A histidine on a short stretch of helix sat at the centre of this binding site, offering a ring that could both hydrogen-bond and pack against other side chains. It belonged to the target, a bacterial DUF4258 domain-containing protein, and the binder was an antibody Fv made of a VH and a VL chain. Every structure here was a model, and the effects on binding were predicted from those modelled interfaces, not measured.

Target sequence: MKWAVIFHPHAQMRMRERGAEEDEVRATIEQGEQFPATYGRTGFRRNFSFGRHRRGSFYETKQVEAYAEPQGEDWLVVTVVTRFF

Starting binder: VH: DVQLQESGPSLVKPSQTLSLTCSVTGDSVSSGDWSWIRKFPGNRLEYMGYVFDDGTTNYNPSLKSRISITRDTSKNQYYLDLNSVTTEDTATYYCANYFLEYWGQGTLVTVSA VL: DIVLTQSPATLSVTPGNSVSLSCRASQSVQRFLHWYQQKSHESPRLLIKAASTLVSGIPSRFSGSGSGTDFTLSINSVETEDFGMYFCQQDYAPPHTFGGGTKLEIK

Predicted complex (target, then binder):
């Protein structure tokens, strides 16, 4: 792999709060749908099987969105969003 | 593109609450993270705090007992309330997104009897 | 709090010459140090993010370097439009903090 995923402290905090794992974010950037995002960033989106309870509710799917910008040959992830459904 | 605009009074009396509004266009307050910053006379900048897209906040500990940042997503606005002001709170107040990439024009608030 | 110390406080320069502005952090902020310009009666303008990434639309005469605790903003061949205040800012750890600024003025 020629590039790395780097996490801004903001992204790490949002990942903890929103239940996103580093491996999920890496997979989202590697294999997910890429789209242009606000502030000149690149967005990445991918769905994952979840099939568990979160905060008292059951969900089949976790969607991860990562918003990143280039840093040299790498990606700097500045924030992460999740949805459960 | 994203624009932010502060509004509110320019003069506040000591012991009162300073209340400011940030109006956002080109992005949704409900899906972003937003900040308040102030610049004192003498060019000292202070990061005051932020509000996240889920409504949770983080405040500079120096202001925690006096500061409140709230939102009205139906108006696409977020707000600063600073209680019990003194003349030392005289500053230019800015709203900005969390990463401080886009700033409002700034509004000077003078605290004077 | 992470203290950012900028030096010099004031820097007088003749247009066409090059300058370097220093920002030192009291503890490591890794690469999460950002540079802003503020001209009179204007809002701050982001120049460099994450130590060395030039923001789109900022002239290439601006560059940034450093990591950890020592950071430099360089302006190659200063132009008259560059005079004003320069601030560094860290968002590595709350509370986020700014440096005290360097005033760049015409000699």
């Amino acid at each position: 792999m020629k590039w790395a995923v780097i996490f801004h402290p903001h992204a790490q905090m949002r990942m903890r709060e929103r239940g996103a794992e580093e491996d999920e974010v890496r997979a989202t950037i590697e294999q997910g749908e890429q789209f242009p995002a606000t502030y000149g960033r690149t967005g990445f989106r991918r769905n994952f099987s979840f099939g568990r309870h979160r905060r008292g509710s059951f969900y089949e799917t976790k969607q991860v969105e990562a918003y990143a910008e280039p840093q040299g040959e790498d990606w700097l992830v500045v924030t992460v969003v999740t949805r459960f459904f | 593109d994203v624009q932010l605009q502060e509004s509110g009074p320019s003069l506040v009396k000591p012991s009162q609450t300073l209340s400011l509004t940030c109006s956002v266009t080109g992005d949704s307050v409900s899906s972003g993270d937003w900040s308040w910053i102030r610049k004192f006379p003498g060019n000292r900048l202070e990061y005051m705090g932020y509000v996240f897209d889920d409504g949770t906040t983080n405040y500079n500990p120096s202001l925690k007992s006096r500061i409140s940042i709230t939102r009205d997503t139906s108006k696409n606005q977020y707000y600063l309330d600073l209680n019990s002001v003194t003349t030392e709170d005289t500053a230019t107040y800015y709203c900005a997104n969390y990463f401080l990439e886009y700033w409002g024009q700034g509004t000077l608030v003078t605290v004077s009897a | 709090d992470i203290v950012l110390t900028q030096s010099p406080a004031t820097l007088s320069v003749t247009p066409g010459n090059s300058v370097s502005l220093s920002c030192r952090a009291s503890q490591s902020v890794q690469r999460f140090l950002h540079w802003y310009q503020q001209k009179s009666h204007e809002s701050p303008r982001l120049l460099i993010k994450a130590a060395s990434t030039l923001v789109s639309g900022i002239p290439s005469r601006f560059s940034g370097s450093g990591s950890g605790t020592d950071f430099t903003l360089s302006i190659n061949s200063v132009e008259t439009e560059d005079f004003g205040m320069y601030f560094c800012q860290q968002d590595y750890a709350p509370p986020h903090t700014f440096g005290g600024g360097t005033k760049l003025e015409i000699k």

Numbering runs sequentially along each chain, not by an antibody scheme. Binder residues are marked VH or VL, and the others belong to the target.

The central histidine was His10, with Pro9, Met13, Arg14 and Arg18 also in helix. Strands supplied Arg41, Glu69, Gln71, Leu76 and Val78, and loops supplied His8 and Tyr39. Each candidate was built on the best design so far, called the template, and compared with it.

## Candidate 1: VH position 33

The VH Asp33 to Tyr variant was predicted to bind far less tightly than the template. The aspartate, in CDR-H1, had hydrogen-bonded to His10, and with tyrosine the model could not place the binder with confidence. A short carboxylate is a good partner for a histidine, and a bulky ring probably could not reproduce that geometry.

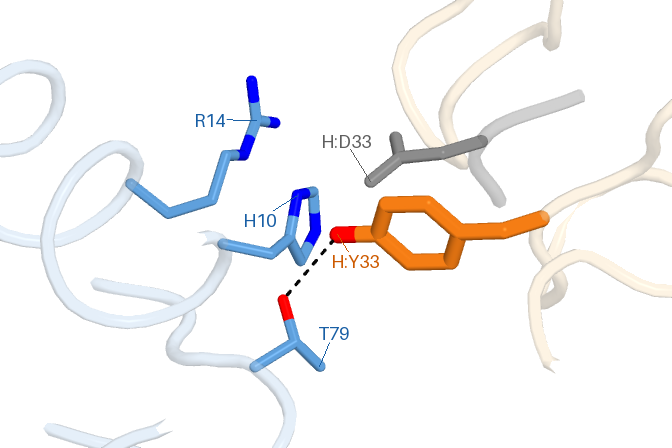
VH Asp33 to Tyr beside His10, Arg14 and Thr79, with the old side chain in gray, the new one in orange and target residues in blue. The close-ups each come from a single predicted structure, whose polar contacts are dashed; a bond that most other predictions lack is treated as absent in the text.

## Candidate 2: VH 33 and VL 91

VH Asp33 to His, together with VL Asp91 to Leu, was expected to lower affinity sharply. Each aspartate had hydrogen-bonded to a target histidine, VH Asp33 to His10 and VL Asp91, in CDR-L3, to His8. No reliable binding arrangement emerged. Losing both carboxylates was a plausible cause, though the damage could not be divided between them.

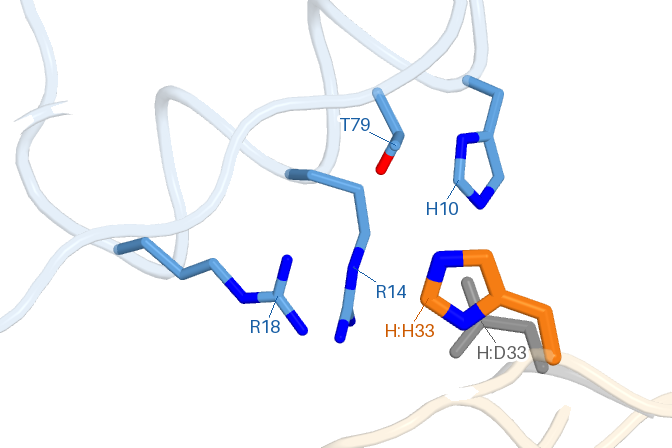
VH Asp33 to His, laid onto the template's pose, with His10, Arg14, Arg18 and Thr79.

## Candidate 3: VH position 98

As a result of VH Tyr98 to Glu, predicted affinity fell steeply. This CDR-H3 tyrosine had packed against His10, and the glutamate version had no convincing docked position. An acid can pair with histidine, but this spot seemed to call for the broad face of a ring.

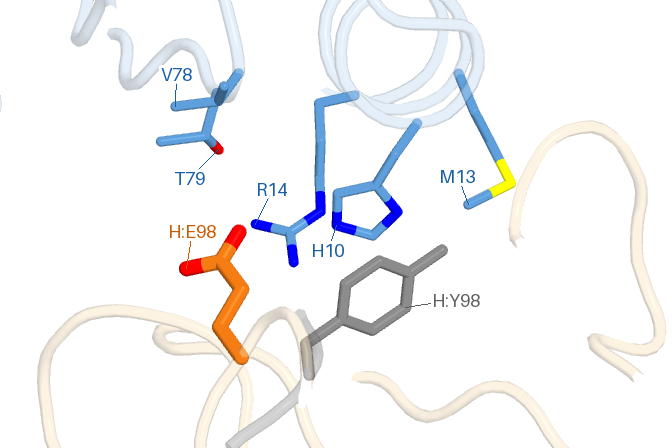
VH Tyr98 to Glu with His10, Met13, Arg14, Val78 and Thr79.

## Candidate 4: VH position 52

The VH Phe52 to Arg variant was predicted to bind about as tightly as the template, which stayed unchanged. In CDR-H2, the phenylalanine had rested against His10, Met13 and Arg14. Arginine gave up that packing and formed a salt bridge with Glu17, while bringing its positive charge close to Arg14. The gains and losses may have cancelled.

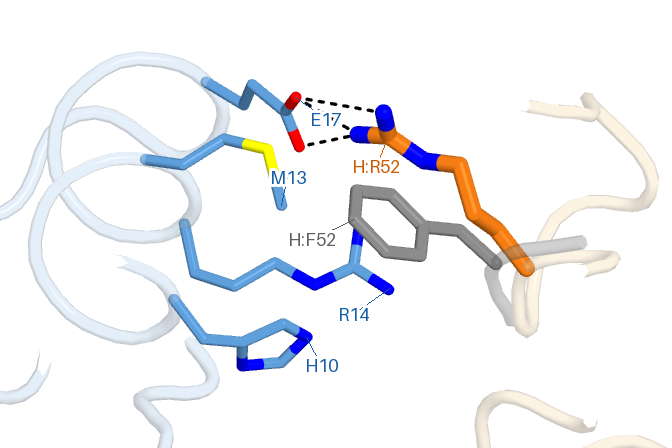
VH Phe52 to Arg with His10, Met13, Arg14 and Glu17.

## Candidate 5: VH position 50

VH Tyr50 to Val was expected to leave affinity intact. The CDR-H2 tyrosine had only grazed Met13, and valine made no lasting contact with the target. There was apparently little to lose here, and the template kept its tyrosine.

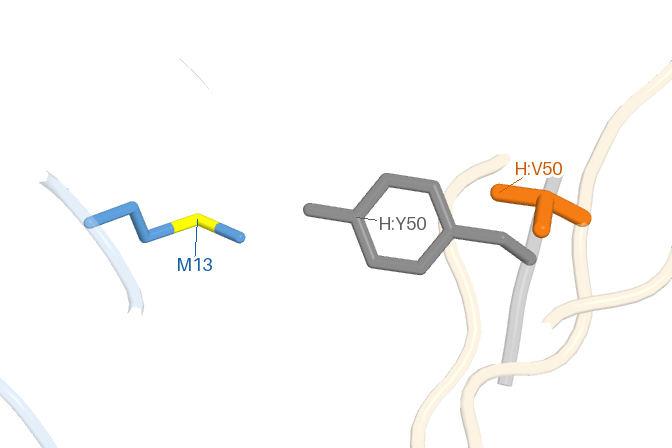
VH Tyr50 to Val near Met13.

## Candidate 6: VH 33 and VL 32

With VH Asp33 to Tyr and VL Phe32 to Val, computed affinity dropped heavily. The pair removed the hydrogen bond to His10 and the CDR-L1 ring that had lain against His8, Pro9 and Leu76, and the binder's placement became uncertain. Since the tyrosine mutation had done as much alone, this said little about the valine.

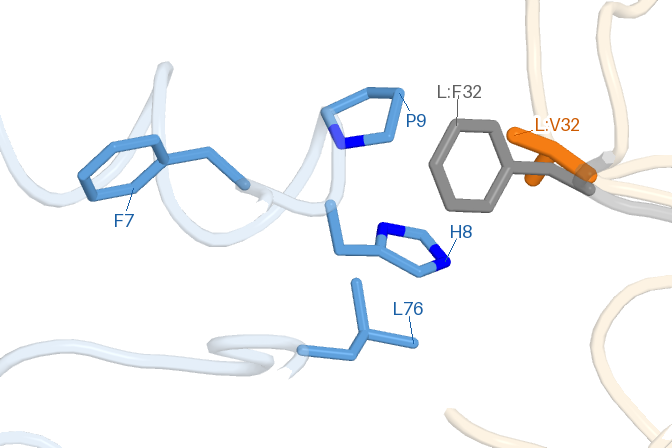
VL Phe32 to Val, laid onto the template's pose, with Phe7, His8, Pro9 and Leu76.

## Candidate 7: VH position 52

The VH Phe52 to Ser variant was predicted to bind more tightly and became the new template. The ring's packing on His10, Met13 and Arg14 gave way to a light touch on Arg14. Lost contacts do not explain a gain, but a small side chain may have eased crowding against the helix, relief that the long arginine would not have offered.

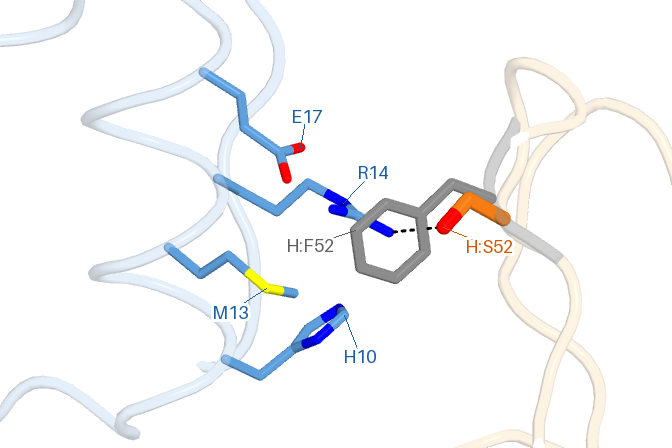
VH Phe52 to Ser with His10, Met13, Arg14 and Glu17.

## Candidate 8: VH 52 and VH 99

VH Ser52 to Phe, combined with VH Phe99 to Gly, was expected to reduce affinity greatly. The serine had just brushed Arg14, while VH Phe99 in CDR-H3 had nestled against His8, His10 and Val78. The model found no dependable fit. Because the starting design had docked with VH Phe52, suspicion fell mainly on the loss of the CDR-H3 ring, though that mutation was not tested alone.

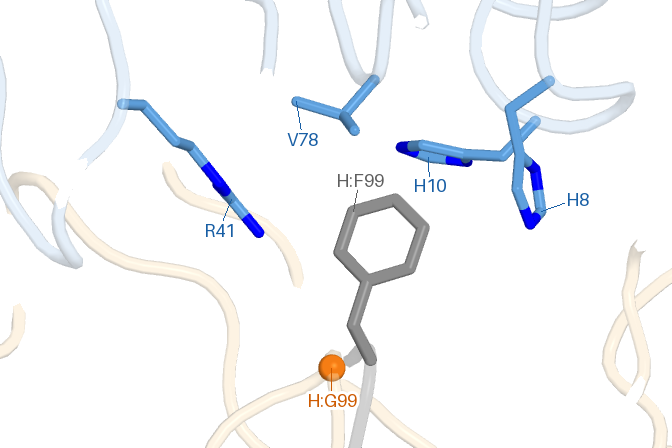
VH Phe99 to Gly with His8, His10, Arg41 and Val78.

## Candidate 9: VH position 52

After VH Ser52 to Gly, predicted affinity held. Glycine, like serine, made only glancing contact with Arg14, and the nearby VH Asp54 came close to the similarly charged Glu17. The tie suggested that small size mattered more here than the hydroxyl. Serine stayed in the template.

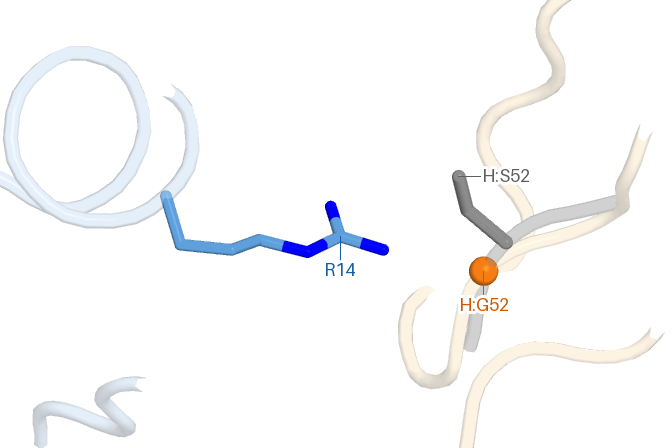
VH Ser52 to Gly beside Arg14.

## Candidate 10: VH position 101

The VH Glu101 to Leu variant was predicted to bind much more weakly than the template. This CDR-H3 glutamate had formed a salt bridge with Arg41 while sitting near the negative Glu69. Leucine removed both the attraction and the repulsion, and no trustworthy complex resulted. The salt bridge was probably worth more than the repulsion cost.

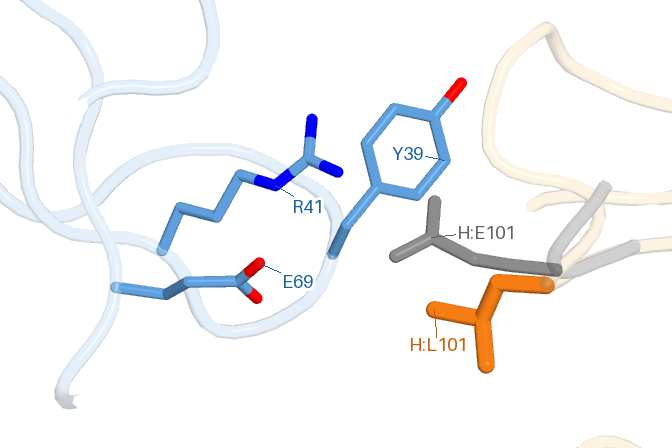
VH Glu101 to Leu with Tyr39, Arg41 and Glu69.

## Candidate 11: VH 32 and VL 92

VH Gly32 to Ser, paired with VL Tyr92 to Asn, was expected to raise affinity, and both mutations entered the template. In CDR-H1, the serine just reached Tyr39, where glycine had made no consistent contact. In CDR-L3, the tyrosine's packing on Pro9 dwindled to a faint touch from asparagine. These small shifts did not explain the gain, and neither mutation could claim it alone.

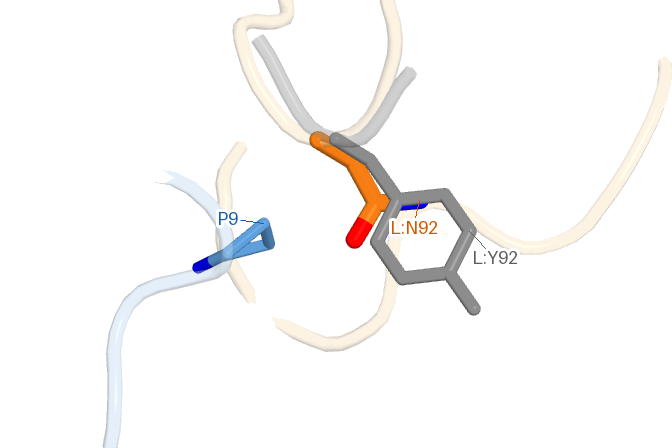
VL Tyr92 to Asn beside Pro9.

## Candidate 12: VL 31 and VL 32

With VL Arg31 to Ile and VL Phe32 to Trp, modelled affinity stayed about level, so the template was kept. The CDR-L1 arginine had hydrogen-bonded to Gln71 and packed against it, whereas isoleucine scarcely reached it. Tryptophan retained the contacts with His8, Pro9 and Leu76 and spread onto Ile6 and Phe7. Meanwhile, the framework residue VL Lys49 stopped packing on Glu69. Covering more target with the larger ring brought the pair no net benefit.

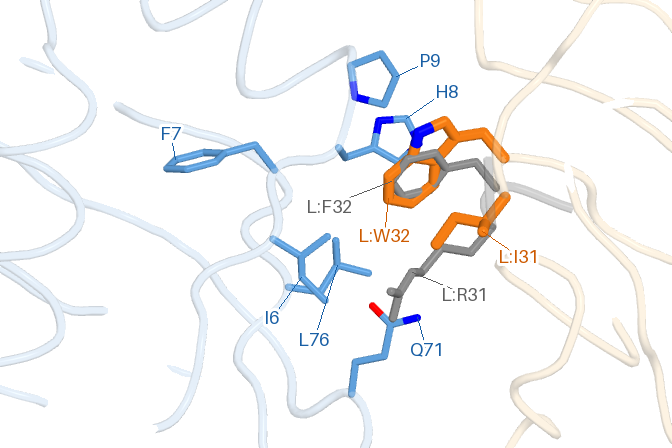
VL Phe32 to Trp and VL Arg31 to Ile with Ile6, Phe7, His8, Pro9, Gln71 and Leu76.

## Candidate 13: VL position 31

The variant carrying only VL Arg31 to Ile was predicted to bind more tightly and took over as the template. Isoleucine lost the arginine's hydrogen bond but still packed against Gln71, which now hydrogen-bonded to the backbone of VL Ala50 and to VL Thr53 in CDR-L2. Across the interface, VH Asp53 regained a salt bridge with Arg14 seen in the starting model.

The shorter side chain may have let Gln71 settle against CDR-L2. The result also implied that tryptophan had offset this benefit in the previous candidate.

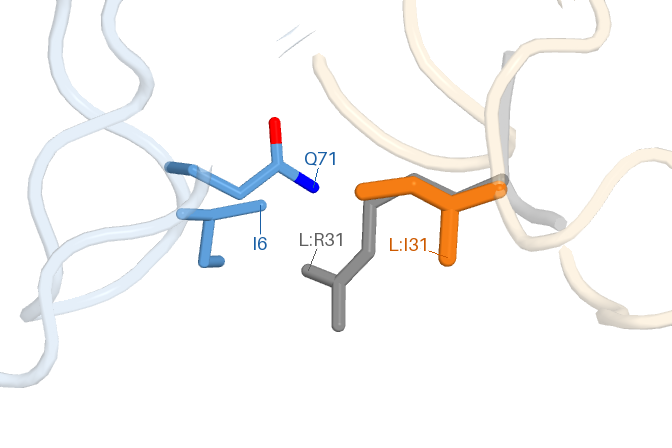
VL Arg31 to Ile with Ile6 and Gln71.

## Candidate 14: VL 31 and VL 92

VL Ile31 to Arg, together with VL Asn92 to Tyr, was expected to lower affinity. These reversions restored the arginine's hydrogen bond to Gln71 and the tyrosine's packing on Pro9. However, the CDR-L2 hydrogen bonds to Gln71 vanished, as did the bridge from VH Asp53 to Arg14. That mirrored the previous candidate and pointed toward the arginine, leaving the tyrosine's share unclear.

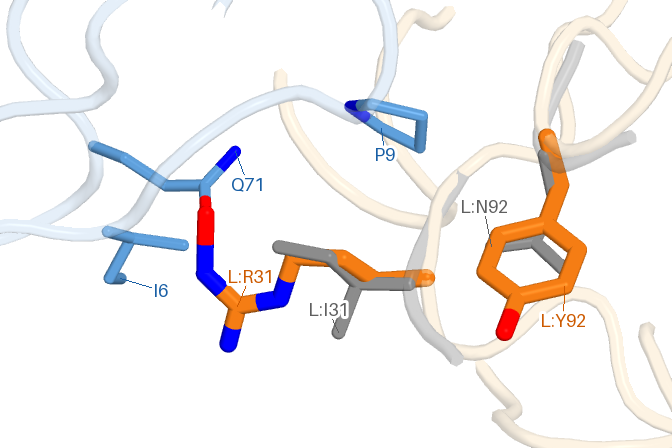
VL Ile31 to Arg and VL Asn92 to Tyr with Ile6, Pro9 and Gln71.

## Candidate 15: VL position 92

As a result of VL Asn92 to Pro, predicted affinity decreased sharply. Proline packed against Pro9, which asparagine had hardly touched, so the contacts did not account for the loss. Its rigid ring and missing backbone hydrogen may have strained CDR-L3 right beside VL Asp91, the partner of His8.

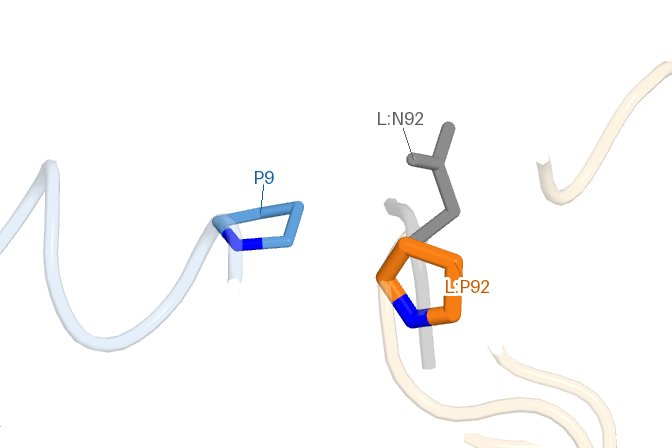
VL Asn92 to Pro beside Pro9.

## What the predictions favored

The best design was candidate 13, carrying VH Gly32 to Ser, VH Phe52 to Ser, VL Arg31 to Ile and VL Tyr92 to Asn. It was predicted to bind far better than the starting design, with a confidently modelled interface.

Final binder: VH: DVQLQESGPSLVKPSQTLSLTCSVTGDSVSSSDWSWIRKFPGNRLEYMGYVSDDGTTNYNPSLKSRISITRDTSKNQYYLDLNSVTTEDTATYYCANYFLEYWGQGTLVTVSA VL: DIVLTQSPATLSVTPGNSVSLSCRASQSVQIFLHWYQQKSHESPRLLIKAASTLVSGIPSRFSGSGSGTDFTLSINSVETEDFGMYFCQQDNAPPHTFGGGTKLEIK

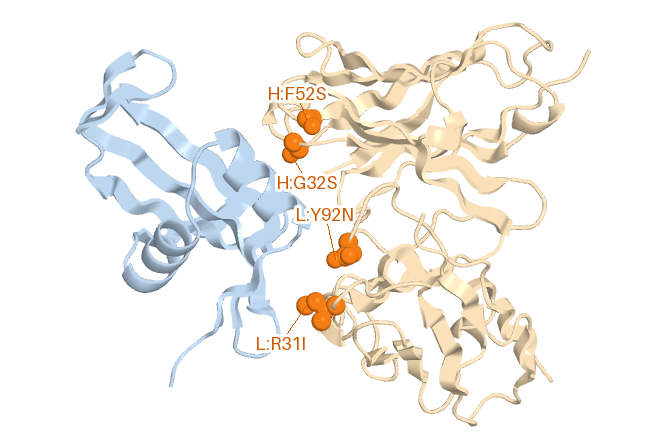
The whole final complex, with the target in pale blue, the binder in pale orange and side chains that differ from the start as orange spheres.

The predictions favored surrounding the target's histidines with acids and aromatic rings. VH Asp33 and VH Tyr98 at His10 had the firmest support from single mutations, along with VH Glu101 opposite Arg41. VL Asp91 at His8, VH Phe99 against both histidines and Val78, and VL Phe32 over Pro9 and Leu76 also looked worth keeping, although each was changed only in combination. VH Asp53 paired with Arg14 and Arg18, and VH Val2, Asp27 and Tyr102 met Tyr39, but none of these was tested.

Around that core, the models preferred less bulk. VH 52 suited a small residue, and in the final model its serine hydrogen-bonded to Arg14, which also formed a salt bridge with VH Asp33. VL 31 suited a compact hydrophobic side chain that left Gln71 free to bond with CDR-L2. The predictions argued against replacing the core acids or rings, putting large residues at VH 52, and introducing proline at VL 92.